Biochemist: A tyrosine near the target's N terminus stands out in this site, with a proline and a phenylalanine from our nanobody resting on it. The target is a phage tail assembly chaperone-like domain-containing protein.

Its sequence is: MRYNMNDALLVWKPDSEYVIRGESYSGLEWQSSDTKPTEEEITAKVTELNNAEPMRLLRVERDKRLAACDWRASSDLTLTNDWKTYRQALRDLPASASPKLDSYAELDLSSVSFPTEPS

The starting nanobody, numbered sequentially along its chain, is: QVQLQESGGGLVQAGGSLRLSCAASGHIDSITYMGWFRQAPGKEREFVGAISSSGRGRSYADSVKDRFTISRDNAKNTVYLEMNNLKPEDTAVYYCAAVEVLYDSSSSLDPEFYWGQGTQVTVSS

In silico complex, binder last:
């Protein structure tokens, strides 16, 4: 999902009073006494919010890959060192990844270097 | 976990009015804002309007500005969509949405969307 200026203001300015008509800054009517945000400030918040969606989808995909191998860690099995390394790499992935969305607003898997499953 | 229940849909003649309601329950204290989307057959879901947690920030898509009004009653945790001067092109399933912004240890925004099951609005010509 793509977020716009409206979403950014609703998140960033929950206590301010305003009406937004359409999706452009020119449609923003500021009605409270606190300072009206500049277009540049709102654009920065839009970028911040849109970057959160790729990271959310990355974490969803990462958790699916962890869940797919959770059975290997059951108490009646031995988790090999290769699988420990793989699972740790999955847990660490969000800290170094810069995920992107594809043209369908889904996680672009090519934008993320997922670790390779052990053989 | 947030649960959303829409109501108020139905069949109405062109030029008529309807009021949709969306009651939120569950872990509602973390909801940052709520809104309405709609989806007509064969089309993608499109934004209709949204309202901040205080009810004082309001947003409308161009296609519905001046005809639709969004409001909320925080005592009832309910958001309303007043739809006036309805047109056949307003025919759609209307979905309530709630956005929960979660901060993680990396200090990034991590929004979560919750959706209702939708309510059908049909505008006859």
């Amino acid at each position: 999902m793509r977020y716009n200026m409206n979403d950014a203001l609703l998140v960033w300015k929950p206590d301010s009073e305003y009406v937004i008509r359409g999706e452009s800054y020119s449609g923003l009517e500021w009605q409270s006494s606190d300072t009206k945000p500049t277009e540049e400030e709102i654009t920065a918040k839009v970028t911040e919010l849109n970057n959160a969606e790729p990271m959310r989808l990355l974490r969803v995909e990462r958790d699916k890959r962890l869940a797919a191998c959770d059975w290997r860690a059951s108490s009646d099995l031995t988790l090999t060192n290769d699988w420990k390394t793989y699972r740790q790499a999955l847990r660490d992935l969000p800290a170094s990844a810069s995920p992107k969305l594809d043209s369908y607003a889904e996680l672009d898997l090519s934008s993320v270097s997922f670790p390779t499953e052990p053989s | 976990q947030v649960q959303l229940q829409e109501s108020g849909g139905g069949l109405v003649q062109a030029g008529g009015s309807l009021r949709l309601s969306c009651a939120a329950s569950g872990h509602i204290d973390s909801i940052t804002y709520m809104g309405w989307f709609r989806q007509a057959p064969g089309k993608e879901r499109e934004f209709v309007g949204a309202i901040s947690s205080s009810g004082r920030g309001r947003s409308y898509a161009d296609s519905v500005k001046d005809r639709f009004t969004i409001s909320r009653d925080n005592a009832k945790n309910t958001v309303y969509l007043e739809m006036n001067n309805l047109k056949p092109e307003d025919t759609a399933v209307y979905y309530c949405a709630a956005v929960e912004v979660l901060y993680d240890s990396s200090s990034s925004l991590d929004p979560e969307f919750y959706w209702g099951q939708g309510t059908q609005v049909t505008v006859s010509s």

How do they meet?

Structural biologist: Every structure and every effect on binding here is computed, and none is measured. That tyrosine is the target's Y3, under P111 and F113 of CDR3. In CDR1, Y33 lies on the target's helix at D7, L10 and V11. The binder's R56, R58 and Y60 pair backbone to backbone with the target's strand, from Y18 to G22.

Biochemist: What does a candidate with G57A, E100R and F113Y do?

Structural biologist: Predicted binding is about the same, so the start remains the baseline. In CDR2, A57 packs on the target's Y18, which glycine only grazes. In CDR3, Y113 leans on the target's R2 instead of Y3, and position 100 has no lasting contact with either charge. These effects may cancel, but this candidate cannot separate them.

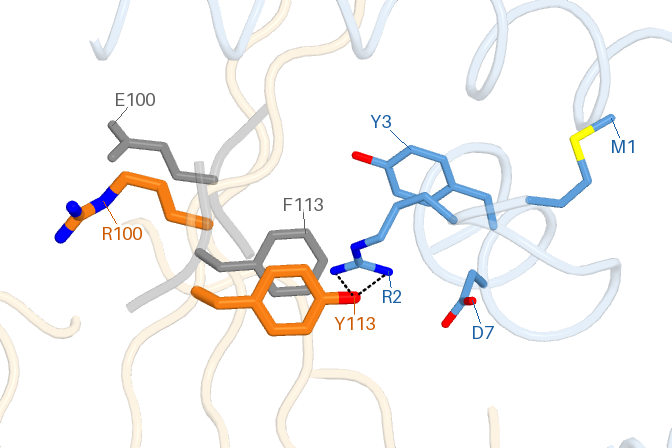
F113Y and E100R near the target's M1, R2, Y3 and D7, with old side chains gray, new ones orange and target residues blue. These views use one predicted model apiece and draw its polar contacts as dashes; a bond that most other predictions lack is treated as absent in the text.

Biochemist: And Y33D, S59M and L109Y?

Structural biologist: They are predicted to impair binding severely, and all are dropped. No reliable pose emerges. In the baseline, Y33 hydrogen bonds to the target's D7, and S59 in CDR2 fits against its N6 and I20. Aspartate could repel D7, and methionine could crowd that space, but the larger ring at 109 in CDR3 might also contribute.

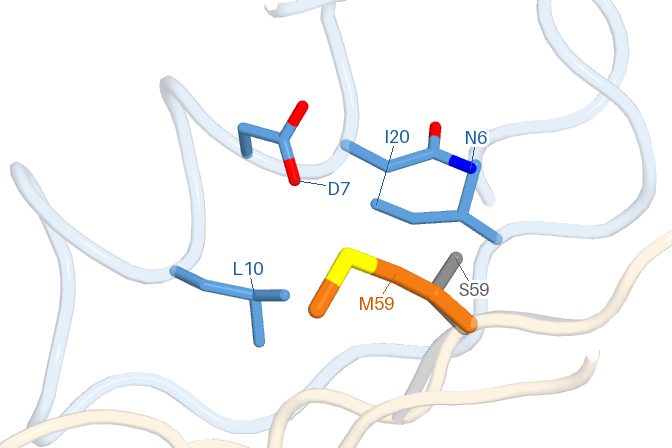
S59M overlaid on the baseline's pose, with the target's N6, D7, L10 and I20.

Biochemist: What about G57A alone?

Structural biologist: It is predicted to bind better and becomes the baseline. The methyl group rests on the target's Y18, and alanine may also steady the backbone beside the strand. The pose shifts: the binder's T32 moves from the target's V11 to P14, and its D62 gains a hydrogen bond to the backbone of the target's E23. This suggests that E100R, F113Y or both offset the benefit earlier.

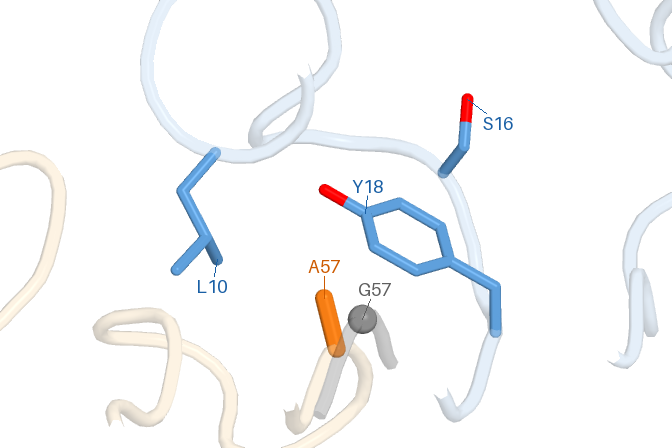
G57A beside the target's L10, S16 and Y18.

Biochemist: How do T32F, S52N and S59G fare?

Structural biologist: Predicted affinity falls sharply, with no dependable pose, so we keep the baseline. T32 in CDR1 packs on the target's P14, and S52 in CDR2 brushes its L10 and P14; bigger side chains may not fit there. Glycine at 59 removes the side chain lying against the target's N6 and I20. Any of these could be responsible.

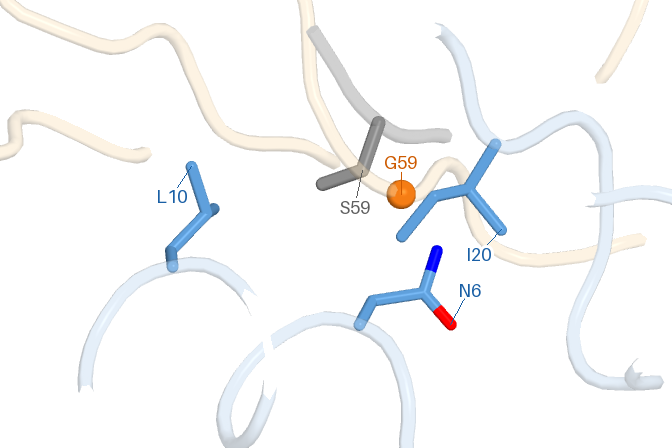
S59G superimposed on the baseline's pose, near the target's N6, L10 and I20.

Biochemist: What happens with P111V in CDR3?

Structural biologist: Predicted affinity holds level, and proline stays. Proline packs on the target's Y3, L49 and R56. Valine retains only the packing on that arginine, but adds a backbone hydrogen bond to it, which may make up the difference.

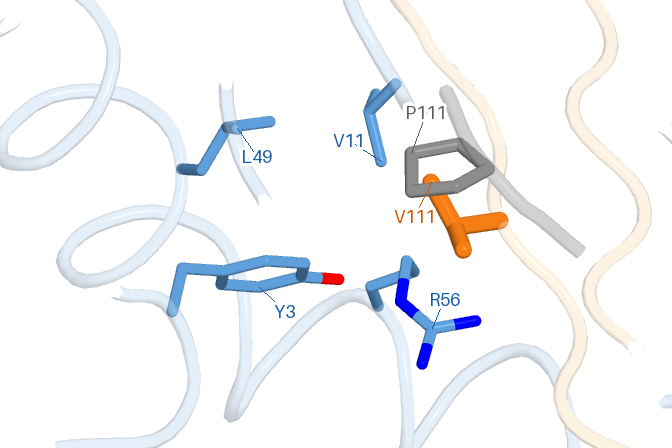
P111V among the target's Y3, V11, L49 and R56.

Biochemist: And L109Q, in the same loop?

Structural biologist: It is predicted to bind far worse and is discarded. In the baseline, leucine nestles against the target's V11, W12 and K45, whose long side chain offers a greasy stem. With glutamine, no trustworthy pose appears. I infer that this patch suits hydrocarbon much better than a polar amide.

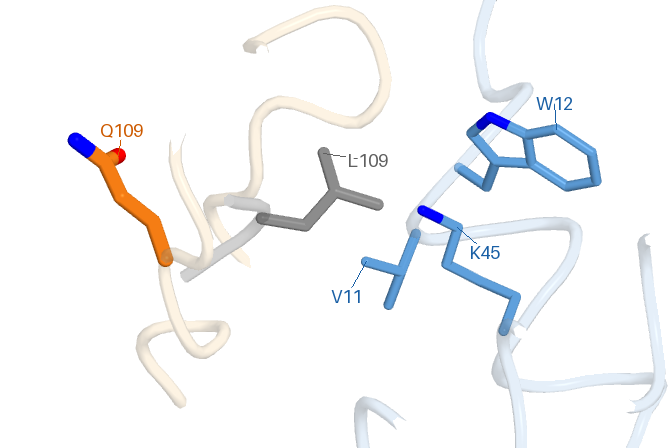
L109Q placed on the baseline's pose, with the target's V11, W12 and K45.

Biochemist: What does A57I do?

Structural biologist: It is expected to reduce affinity greatly, so alanine stays. Alanine fits against the target's Y18, whereas isoleucine yields no convincing pose. Given glycine's result too, there seems to be room beside the paired strands for a methyl group, but not for a branched side chain.

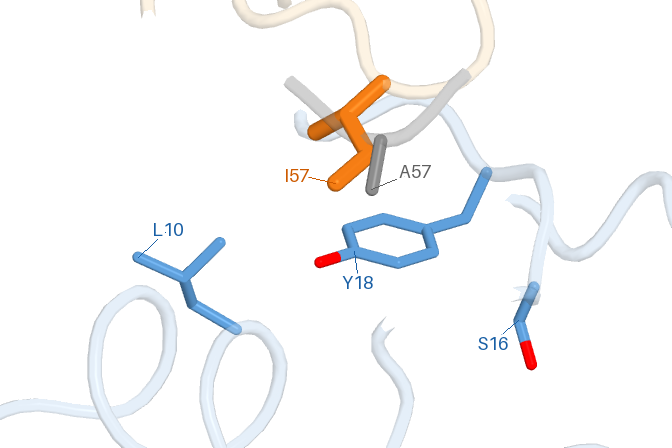
A57I with the target's L10, S16 and Y18.

Biochemist: How about L109M, P111N and E112K together?

Structural biologist: Predicted binding is much weaker, the pose is uncertain, and none is kept. These CDR3 swaps alter the leucine on the target's V11 and W12, put a polar group where proline meets its Y3 and L49, and place a positive charge near its R56. Each is a plausible cost, but none is isolated.

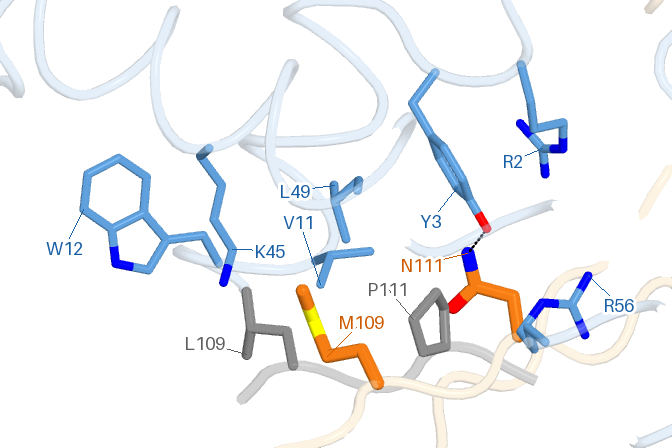
L109M and P111N with the target's R2, Y3, V11, W12, K45, L49 and R56.

Biochemist: What comes of L102R, S107G and F113W, also in CDR3?

Structural biologist: Predicted affinity rises a great deal, and all three enter the baseline. Phenylalanine packs on the target's R2, Y3 and R56. Tryptophan covers M1, Y3 and R56, and hydrogen bonds to Y3, as its ring NH allows. In the binder's framework, F37 moves onto the target's M1 and E44 forms a salt bridge with its R2. Positions 102 and 107 make no persistent contact before or after. Tryptophan is the visible explanation, but the other swaps could help by shaping the loop.

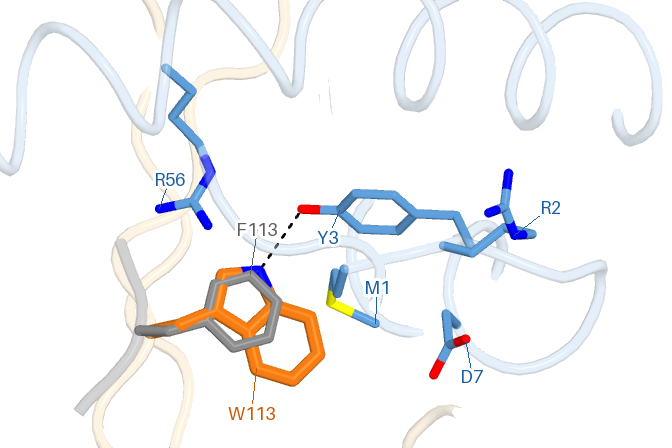
F113W beside the target's M1, R2, Y3, D7 and R56.

Biochemist: And T32V, R58Y and E112Q?

Structural biologist: Predicted binding is essentially unchanged, and so is the baseline. V32 sits more fully on the target's P14. Y58 keeps the backbone hydrogen bonds to the target's Y18 and I20 and adds packing on V19, while position 112 stays clear. Against that, the binder's S59 loses its hydrogen bond to the target's N6, and W113 leaves the target's R56. Strand pairing uses the main chain, which probably explains why it survives the swap at 58.

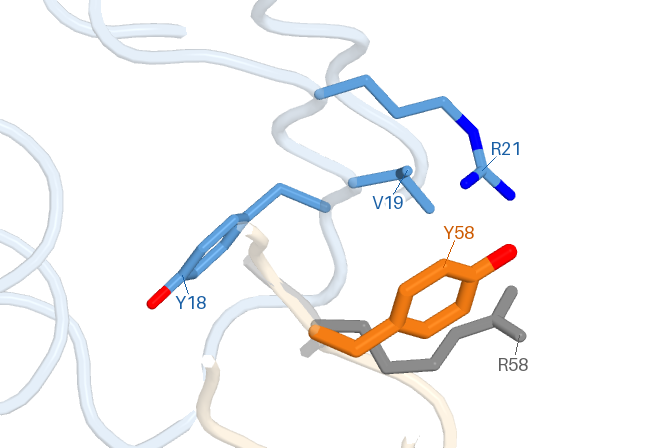
R58Y alongside the target's Y18, V19 and R21.

Biochemist: What about R56S in the binder's CDR2?

Structural biologist: It is predicted to impair binding heavily, so arginine stays. Arginine hydrogen bonds to the backbone of the target's D15 and forms a salt bridge with its E17. Serine loses both and bonds to the target's S16 backbone instead, while still packing on E17 and pairing with Y18. The binder's E44 also lets go of the target's R2 and Y104. This acidic loop appears to favor a long, positive side chain.

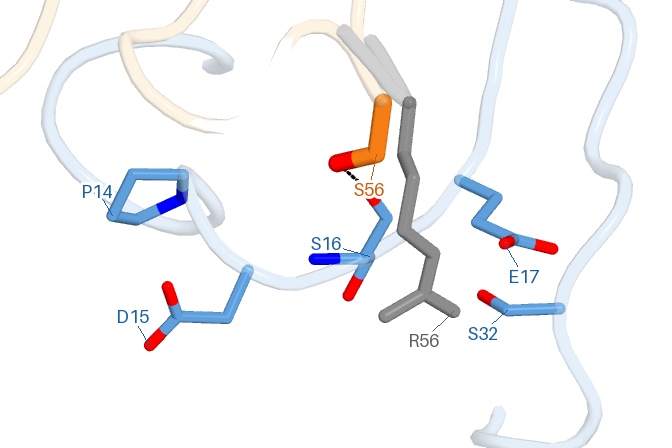
R56S with the target's P14, D15, S16, E17 and S32.

Biochemist: How does L109I compare?

Structural biologist: It is predicted to bind about equally well, and leucine is retained. Both isomers pack on the target's V11, W12, K45 and L49. Taken with the glutamine result, that suggests nonpolar character matters more here than the position of the branch.

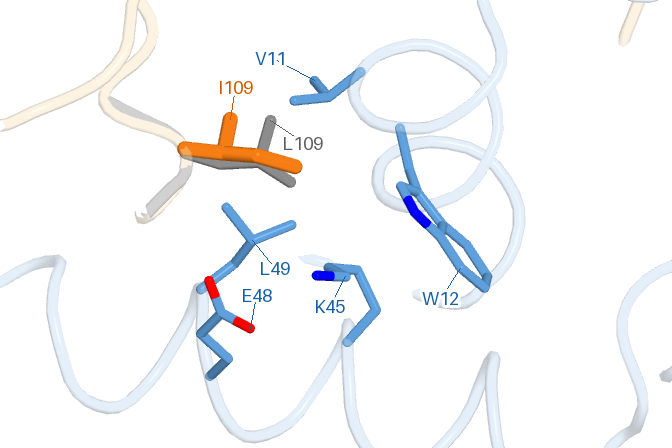
L109I among the target's V11, W12, K45, E48 and L49.

Biochemist: And V101I in CDR3?

Structural biologist: Predicted binding is weaker, so valine stays. Valine packs on the target's V11, and isoleucine reaches P14 as well. The added contact doesn't explain the decline, though the extra bulk might strain the fit.

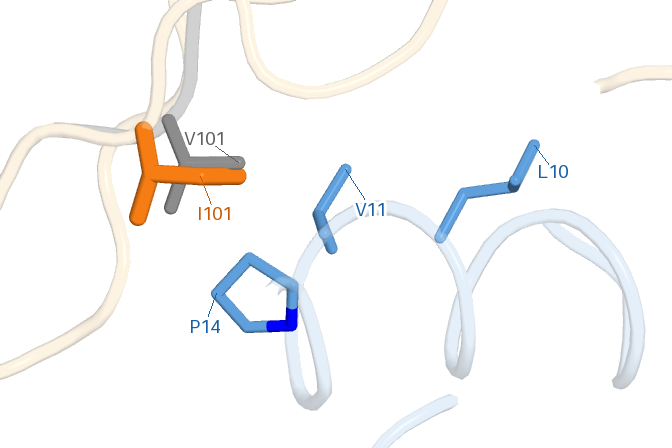
V101I near the target's L10, V11 and P14.

Biochemist: What does Y103R do?

Structural biologist: It is expected to enhance affinity and joins the baseline. Neither side chain at this CDR3 position holds a contact with the target. Elsewhere, the binder's D62 gains a backbone hydrogen bond to the target's E23, and L109 slips off the target's L49. Those changes offer no clear explanation; loop shape or overall charge may be involved.

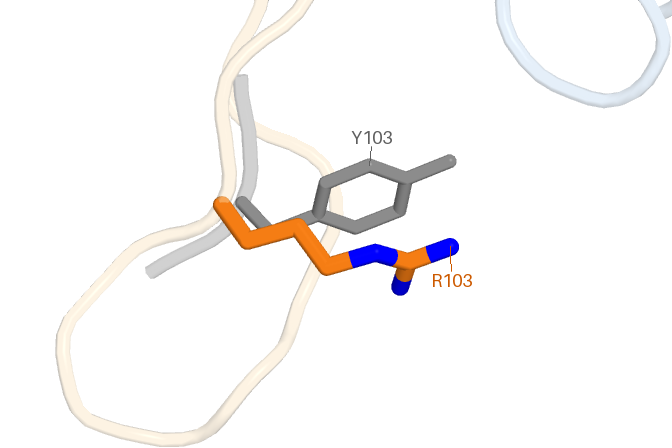
Y103R, with no target residue near enough to be drawn.

Biochemist: What about the binder's R56Y?

Structural biologist: Predicted affinity falls steeply, and the swap is rejected. Tyrosine still packs on the target's E17 and pairs with Y18, but loses the hydrogen bond to the D15 backbone. The binder's E44 again releases the target's R2 and Y104. Since small serine and large tyrosine both cost so much, arginine's charge and reach probably matter more than bulk.

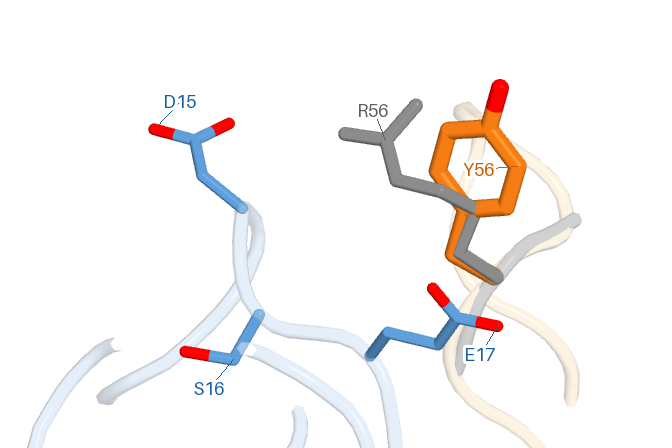
R56Y beside the target's D15, S16 and E17.

Biochemist: And W113L?

Structural biologist: It is predicted to bind much worse, so tryptophan stays. Leucine merely skims the target's R2, giving up the packing on M1, Y3 and R56 and the hydrogen bond to Y3. The binder's F37 and E44 lose their contacts too. This isolates position 113 and suggests that the broad ring anchors that end of the interface, though it doesn't prove F113W supplied the whole earlier gain.

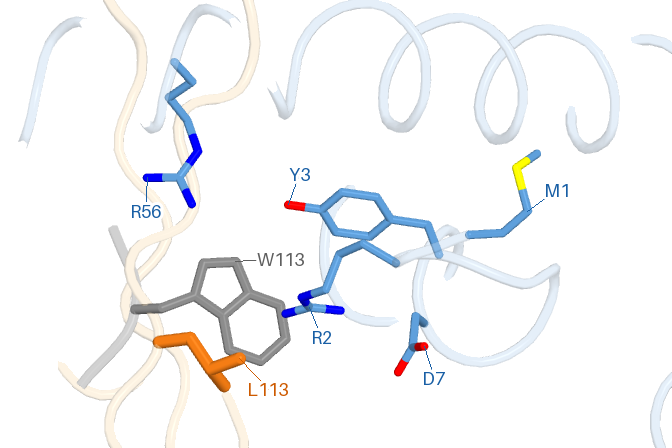
W113L with the target's M1, R2, Y3, D7 and R56.

Biochemist: Which design comes out best overall?

Structural biologist: The one carrying G57A, L102R, Y103R, S107G and F113W. It is predicted to bind far better than the start, with a confidently modelled interface.

Its sequence is: QVQLQESGGGLVQAGGSLRLSCAASGHIDSITYMGWFRQAPGKEREFVGAISSSGRARSYADSVKDRFTISRDNAKNTVYLEMNNLKPEDTAVYYCAAVEVRRDSSGSLDPEWYWGQGTQVTVSS

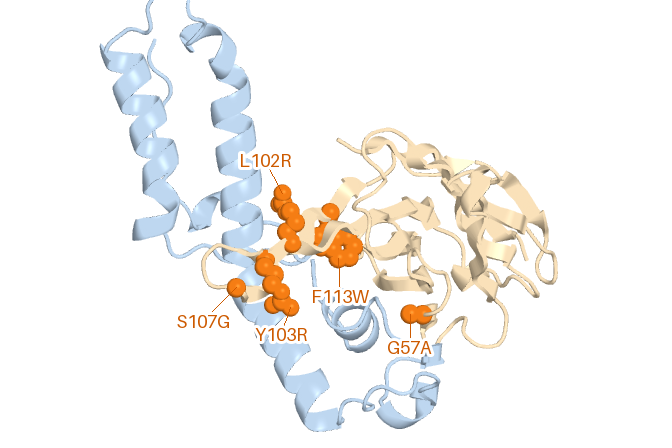
The final complex, with the target pale blue, the binder pale orange and side chains that differ from the start as orange spheres.

Biochemist: So what does this target want from a binder?

Structural biologist: The predictions favor backbone pairing along the target's Y18 to G22, with arginine at binder position 56 facing the acidic loop and alanine at 57 against Y18. In CDR3, they favor tryptophan at 113 over the target's M1, Y3 and R56, leucine or isoleucine at 109 on its V11 and W12, valine at 101, and proline or valine at 111. Arginine at 103 helps for unclear reasons. The binder's Y33 and S59 seem worth keeping, although they change only alongside other swaps.

The predictions disfavor extra bulk at binder positions 57 and 101, a polar amide at 109, losing the arginine at 56, and trading the ring at 113 for leucine.